The target is a DUF4274 domain-containing protein from Anaerolineae, possibly one domain of it, with the sequence: MKNMKRSREKASRESGQSLPMPEQRKRLLIERTFTQHEFDRISLGLIAHEMEDKWFVFAEDMQVNFHRSWTGHCIYQIRLEKRDEEYAVAEAWVNRDQEQYRNNDDDYDIALLFFLIDNFLLGKNTPFPLRGDLPENLPKGIYQHNVSGTAHPEIKTKKK

The starting design is a 72-residue minibinder: SYKYVIIYFGFIVQMMTNRPGASDEEIIKYLKKFAKSQGIELSEEEFQEILKQGKELIKTPEGQELKKIFQI

Here is the predicted structure of the unmutated complex.
Amino acid sequence: MKNMKRSREKASRESGQSLPMPEQRKRLLIERTFTQHEFDRISLGLIAHEMEDKWFVFAEDMQVNFHRSWTGHCIYQIRLEKRDEEYAVAEAWVNRDQEQYRNNDDDYDIALLFFLIDNFLLGKNTPFPLRGDLPENLPKGIYQHNVSGTAHPEIKTKKK
Amino acid sequence: SYKYVIIYFGFIVQMMTNRPGASDEEIIKYLKKFAKSQGIELSEEEFQEILKQGKELIKTPEGQELKKIFQI
Repeated sequence: MKNMKRSREKASRESGQSLPMPEQRKRLLIERTFTQHEFDRISLGLIAHEMEDKWFVFAEDMQVNFHRSWTGHCIYQIRLEKRDEEYAVAEAWVNRDQEQYRNNDDDYDIALLFFLIDNFLLGKNTPFPLRGDLPENLPKGIYQHNVSGTAHPEIKTKKK
Repeated sequence: SYKYVIIYFGFIVQMMTNRPGASDEEIIKYLKKFAKSQGIELSEEEFQEILKQGKELIKTPEGQELKKIFQI
């Protein structure tokens, strides 16, 4: 009998709730490349299984879609292109519809997108970015738990 | 107990906004999961009071400003 080790279940559009990226969106300026191994892992996406899982991610062709699992709101989209031996981010978009996602700091969104890719898709341990405008009376871990569902070491994103 | 309302307010707002139709029991179940993960021990009555106070805080101008932070 041939035992084939099962790969991690690939997320698809049907694996969770996915609403379209709204017209109110903004291009993020990102320069990042991935190896073939990293691309394969990114392409598996992320299925939300519990209420504490705040993100649902799936890839179609070369586009990776990042959704909040509870609402289905699409927060980020990236399109990848193969360039020689690597995969590069050709486009990156962030939701700017204030009814779905209330943030307007591109540097924070780039940091959060990289955190999601690094920690949830690639198994790395990149620190959670904090917004520079959080109220002082809000415990920092509460914000992080609402965004990512887990506690991670924190680093404050650069503020203008 | 008001201290706990501030801590749990983000969770209450997200549940009430992003899971329409969620019952009070479902919201409290989620609050209990967080409390357990943090080693916080509260009675059922304390969770019910936290939820009640969180619902009232949402109606205030201060609560509406905090709600904006949790629309994520």

The site combines target loops, which carry Met51, Glu52, Trp70 and Arg102, with a helical stretch that includes Ile142, His145 and Asn146. Binder helices 1 and 2 lie against Met51, Trp70 and that stretch, while helix 4 and the tail reach the target's Leu138, Tyr101, Arg102 and Arg68. All structures and binding effects here are computed, not measured.

Round 1 tries F34E/F70I, and the predicted change in binding is a large decrease. In the starting design, binder Phe34 rests on target Ile142 and His145, and binder Phe70 on Leu138 and Asn146. The variant cannot be placed reliably. Losing both rings probably costs packing, but their shares cannot be separated.

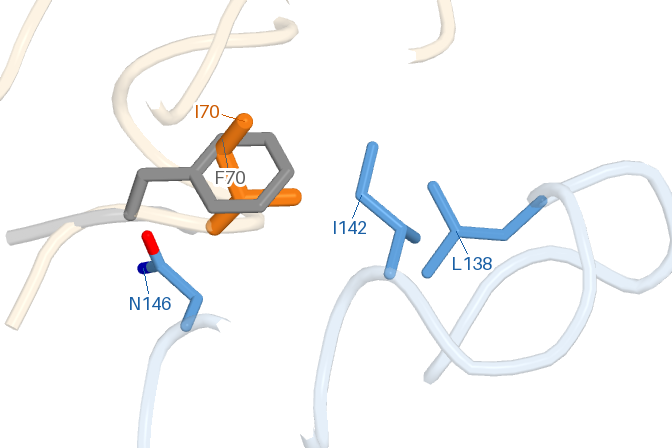
F70I is shown with the old side chain gray, the new one orange, and target Leu138, Ile142 and Asn146 blue. Throughout, dashed lines are the polar contacts of just the one model drawn; the description keeps to bonds found in a majority of the models.

For Q38L, in round 2, the computed verdict is no real difference. Neither glutamine nor leucine at this helix 2 position keeps steady contact with the target, and the starting design is retained.

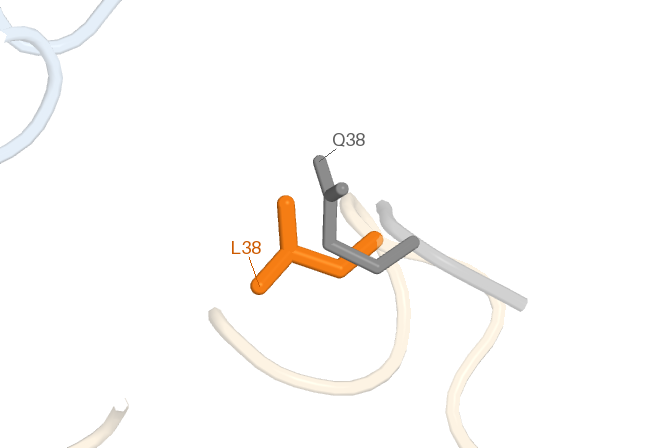
Q38L is shown with no target residue close enough to draw.

After I69V, in round 3, the modelled interface is plausibly as stable as before. Valine is one carbon smaller but still reaches target Pro135 and Tyr143 from helix 4, so either branched side chain seems adequate.

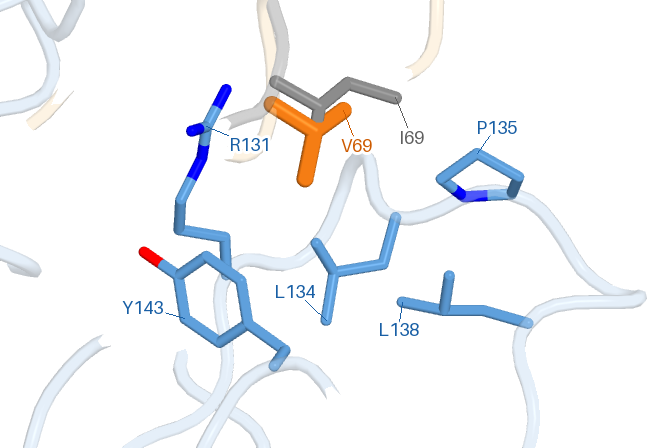
I69V is shown with target Pro135, Leu138 and Tyr143.

Round 4 tries R19K, with essentially no predicted change in binding. Both side chains lean on target Trp70 from helix 1. Each offers a hydrocarbon stem and a positive tip, which may make them interchangeable here.

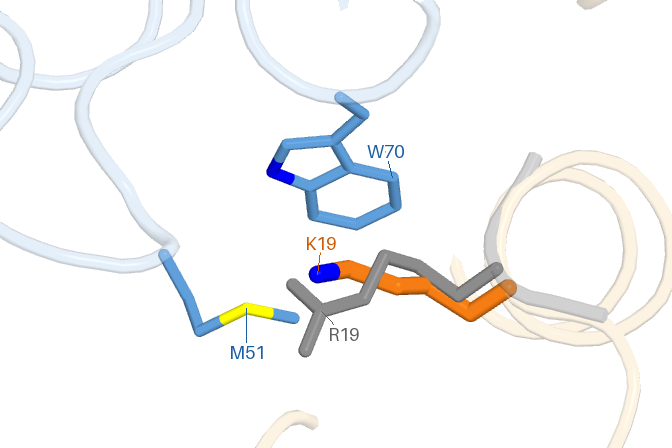
R19K is shown beside target Met51 and Trp70.

For F11W/Q71E, in round 5, the prediction is worse binding. Binder Phe11 originally meets target His145 and Asn146, while binder Gln71 lies against target Arg102, their backbones hydrogen-bonded. The variant has no dependable pose, so crowding by the larger tryptophan is only a conjecture.

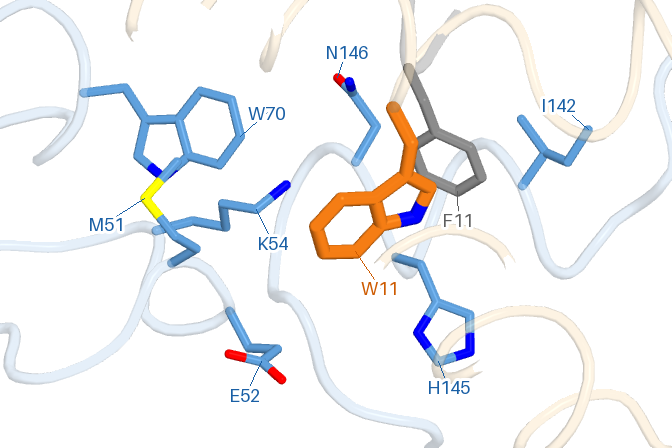
F11W is shown among target Trp70, Ile142, His145 and Asn146.

After N18E/Q71K, in round 6, the modelled interface is plausibly less stable. Binder Asn18 normally touches target Trp70 and Thr71. Glutamate adds charge there, and lysine at 71 might repel target Arg102, but the placement is too uncertain to confirm either problem.

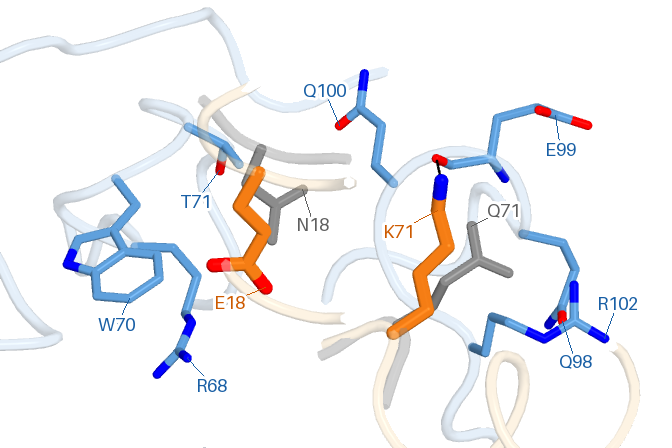
N18E/Q71K is shown with target Trp70, Thr71 and Arg102.

Round 7 tries F34L, and predicted binding is about unchanged. Phenylalanine contacts target Ile142 and His145, whereas leucine only grazes His145. The ring appears dispensable in this design, at least when its replacement is hydrophobic.

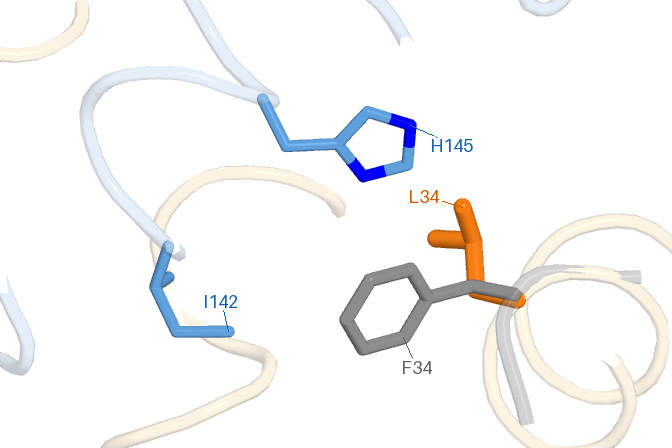
F34L is shown beside target Ile142 and His145.

For F70L, in round 8, the computed verdict is worse. With the ring that lay on target Leu138 and Asn146 gone, the binder has no well-defined placement. This single substitution suggests that position 70 needs phenylalanine's size or flatness. The starting design remains the best so far.

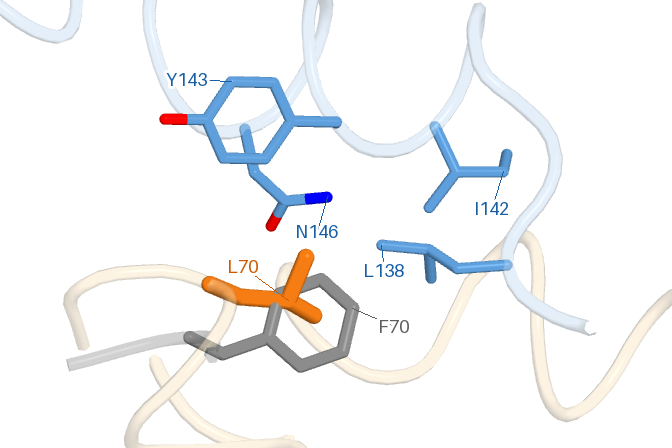
F70L is shown with target Leu138, Ile142, Tyr143 and Asn146.

After P20L, in round 9, the modelled interface is plausibly far more stable. Proline makes no lasting target contact, but leucine reaches from helix 1 to target Met51 and Trp70. Covering these nonpolar side chains probably helps, and leucine also suits a helix better. The pose shifts, bringing binder Tyr4 against target Asn137 and Leu138. P20L is carried forward.

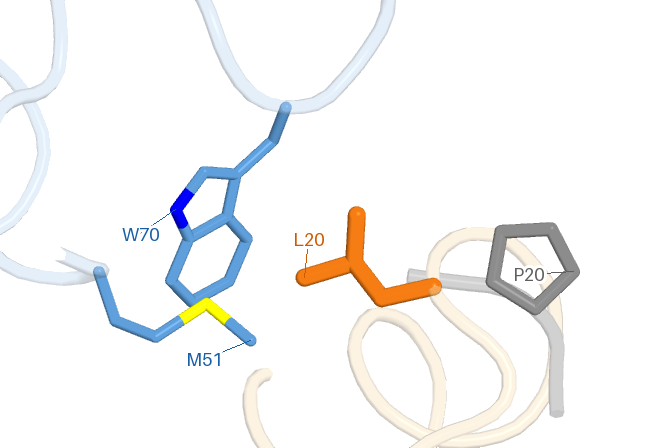
P20L is shown near target Met51 and Trp70, with the old binder laid onto the new pose.

Round 10 adds R19Y, and the predicted change in binding is a large increase. Binder Arg19 now rests on target Thr71, as does the tyrosine replacing it, so that contact alone does not explain the gain. The stiffer, uncharged ring may favor a better seating: the pose shifts again, and binder Lys33 regains a salt bridge to target Glu52 that the starting design had. R19Y is kept.

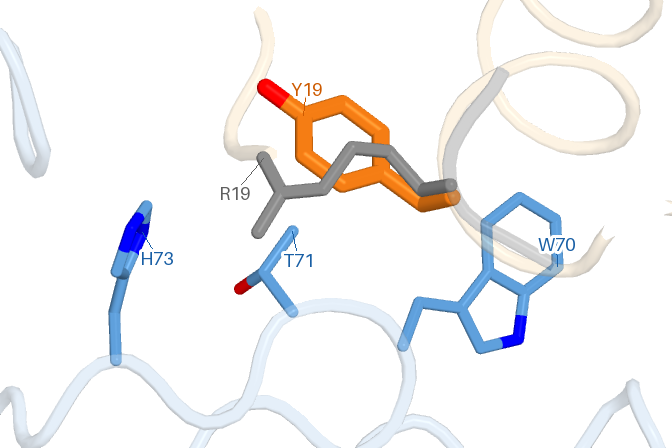
R19Y is shown with target Trp70, Thr71 and His73.

For A35L/Q38L, in round 11, the prediction is better binding. Binder Gln38 only brushes target Lys140 and Gly141, whereas Leu38 settles against Gly141 and Ile142. Position 35 has no steady target contact before or after. Q38L made no difference in round 2, so the shifted pose may have brought this nonpolar surface within reach, although Leu35 could also contribute. Both substitutions join the best design so far.

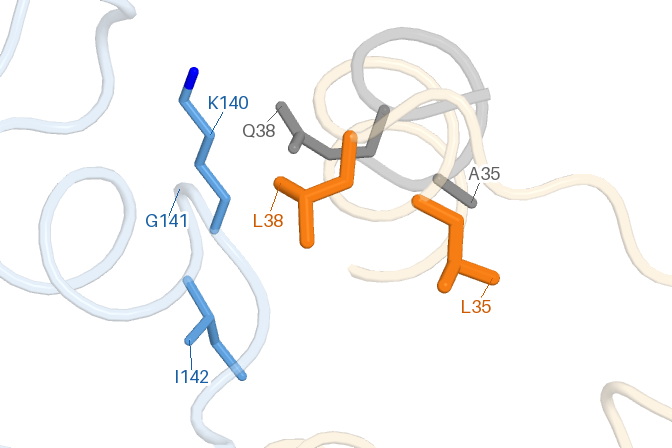
A35L/Q38L is shown with target Lys140, Gly141 and Ile142.

After I12L, in round 12, the modelled interface is plausibly as stable as before. Both isomers touch target Trp70 from helix 1, suggesting that the branch point matters little. Isoleucine stays.

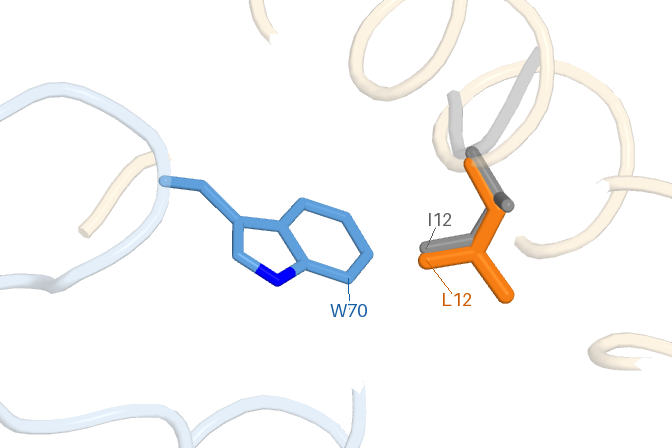
I12L is shown beside target Trp70.

Round 13 tries F34L/I72S, and predicted binding decreases. Binder Leu34 keeps target His145 but loses Ile142. At the binder's terminus, Ser72 keeps the backbone hydrogen bond to target Arg68 and the contact with Tyr101, but loses Val147. Reduced nonpolar packing is a likely cause. F34L was tolerated alone, but in an earlier design, so serine cannot take all the blame.

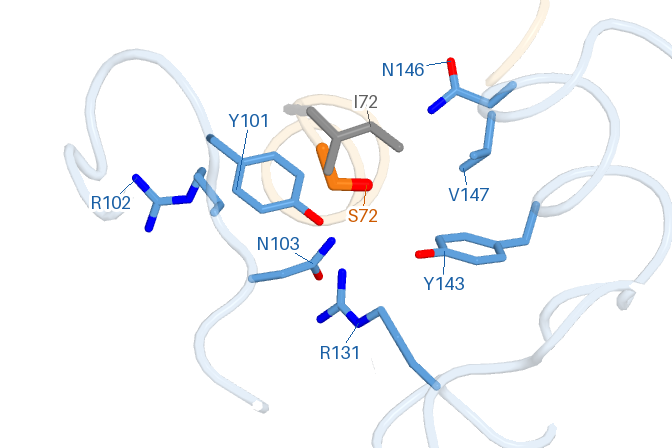
I72S is shown with target Tyr101, Tyr143, Asn146 and Val147.

For K33A, in round 14, the computed verdict is far worse. The salt bridge from helix 2 to target Glu52 disappears, and the binder adopts a different pose with its Ala33 against target Trp70. The charge pair probably helps fix the binder's orientation.

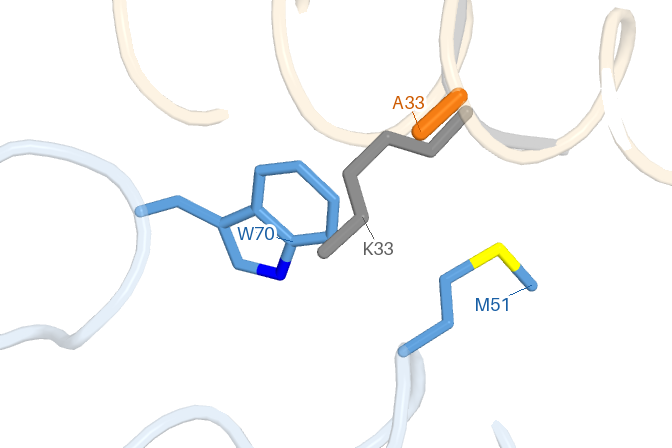
K33A is shown with target Met51 and Trp70, the old binder overlaid on the new pose.

After M16I/K68F, in round 15, the modelled interface is plausibly less stable. Binder residue 16 still touches target Met51 and Trp70, and residue 68 still touches target Arg102, now without the opposition of like charges. These contacts do not explain the decline. Beta-branched isoleucine may fit helix 1 less well than flexible methionine, but neither substitution is tested alone.

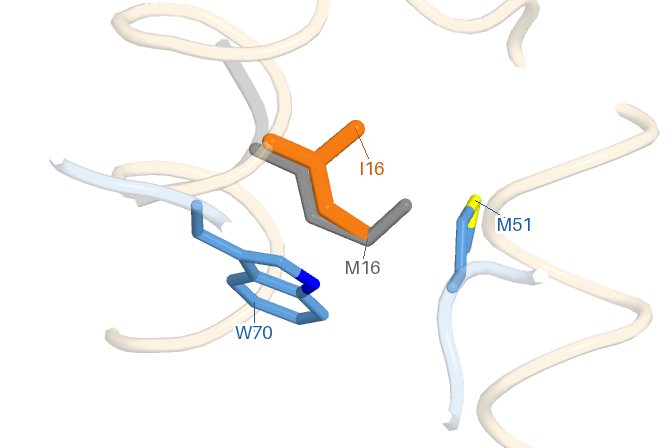
M16I is shown beside target Met51 and Trp70.

Round 16 tries I72N, with no appreciable change in predicted binding. Like serine, asparagine retains target Arg68 and Tyr101 and loses Val147, but its amide also hydrogen-bonds to target Tyr143 and Asn146. These bonds may repay the lost packing. The best design so far keeps Ile72.

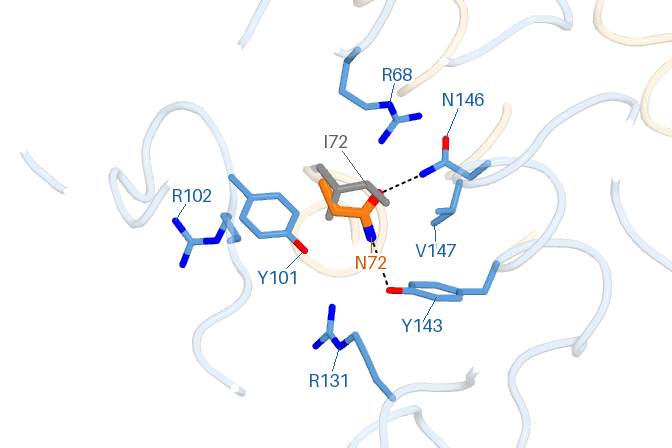
I72N is shown among target Arg68, Tyr101, Tyr143, Asn146 and Val147.

For Y8D, in round 17, the prediction is worse binding. Binder Tyr8, on helix 1, lies across target Ile142 and Asn146. Aspartate still touches Ile142 and hydrogen-bonds to Asn146, but a small charged group probably covers this partly nonpolar surface poorly. Binder Ile12 also loses target Trp70, and binder Leu38 loses Ile142.

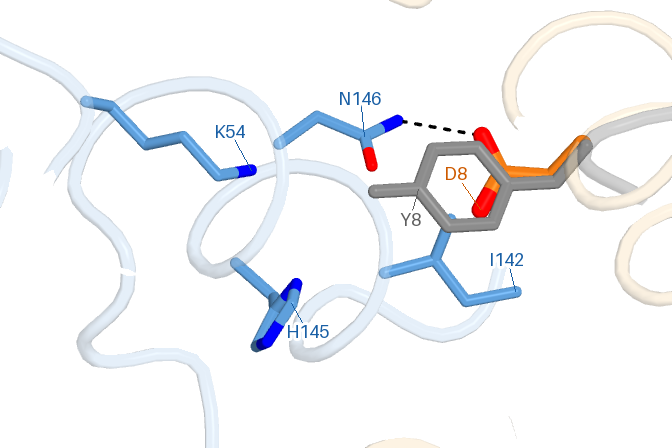
Y8D is shown with target Lys54, Ile142, His145 and Asn146.

After Y8S/L38A, in round 18, the modelled interface is plausibly less stable. Binder Ser8 keeps target Ile142 but loses Asn146, while binder Ala38 keeps Gly141 but loses Ile142. The effects cannot be separated, though the result agrees with rounds 11 and 17 in suggesting that this surface suits larger side chains.

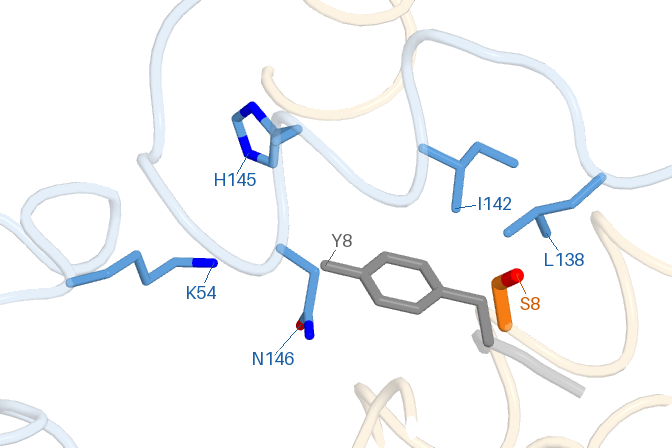
Y8S is shown with target Leu138, Ile142, His145 and Asn146.

The best design overall comes from round 11 and carries R19Y/P20L/A35L/Q38L. It has a confidently modelled interface and is predicted to bind far better than the start. Its sequence is: SYKYVIIYFGFIVQMMTNYLGASDEEIIKYLKKFLKSLGIELSEEEFQEILKQGKELIKTPEGQELKKIFQI

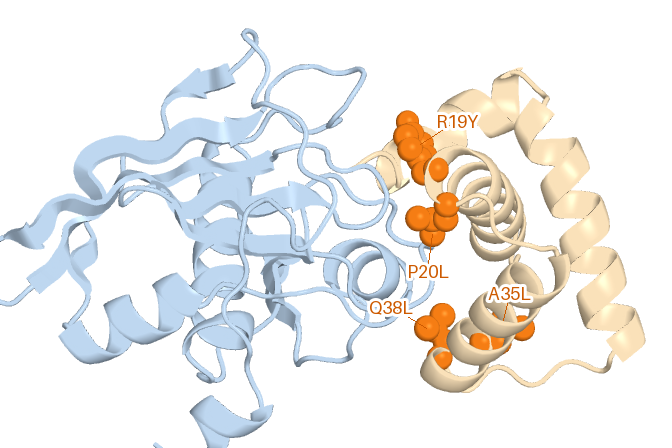
The final complex is shown with the target pale blue, the binder pale orange and the R19Y/P20L/A35L/Q38L side chains as orange spheres.

The predictions favor a binder that covers two largely nonpolar patches on this target. Around target Met51, Trp70 and Thr71, they favor leucine at binder position 20 and tyrosine at 19, alongside hydrophobic residues at 12, 15 and 16 and the ring of Tyr30. Around target Gly141, Ile142 and Asn146, they favor aromatic rings at binder positions 8 and 70, and leucine at 38, whose benefit appears together with Leu35. Binder Lys33 supplies the positive partner for target Glu52.

At the tail, binder position 72 accepts either isoleucine for packing or asparagine for hydrogen bonds. Conservative substitutions at 12, 34 and 69 are tolerated singly where tried, but bring no predicted gain. The predictions argue against removing the Lys33 charge, replacing Phe70 with an aliphatic residue, or putting a small polar side chain at position 8.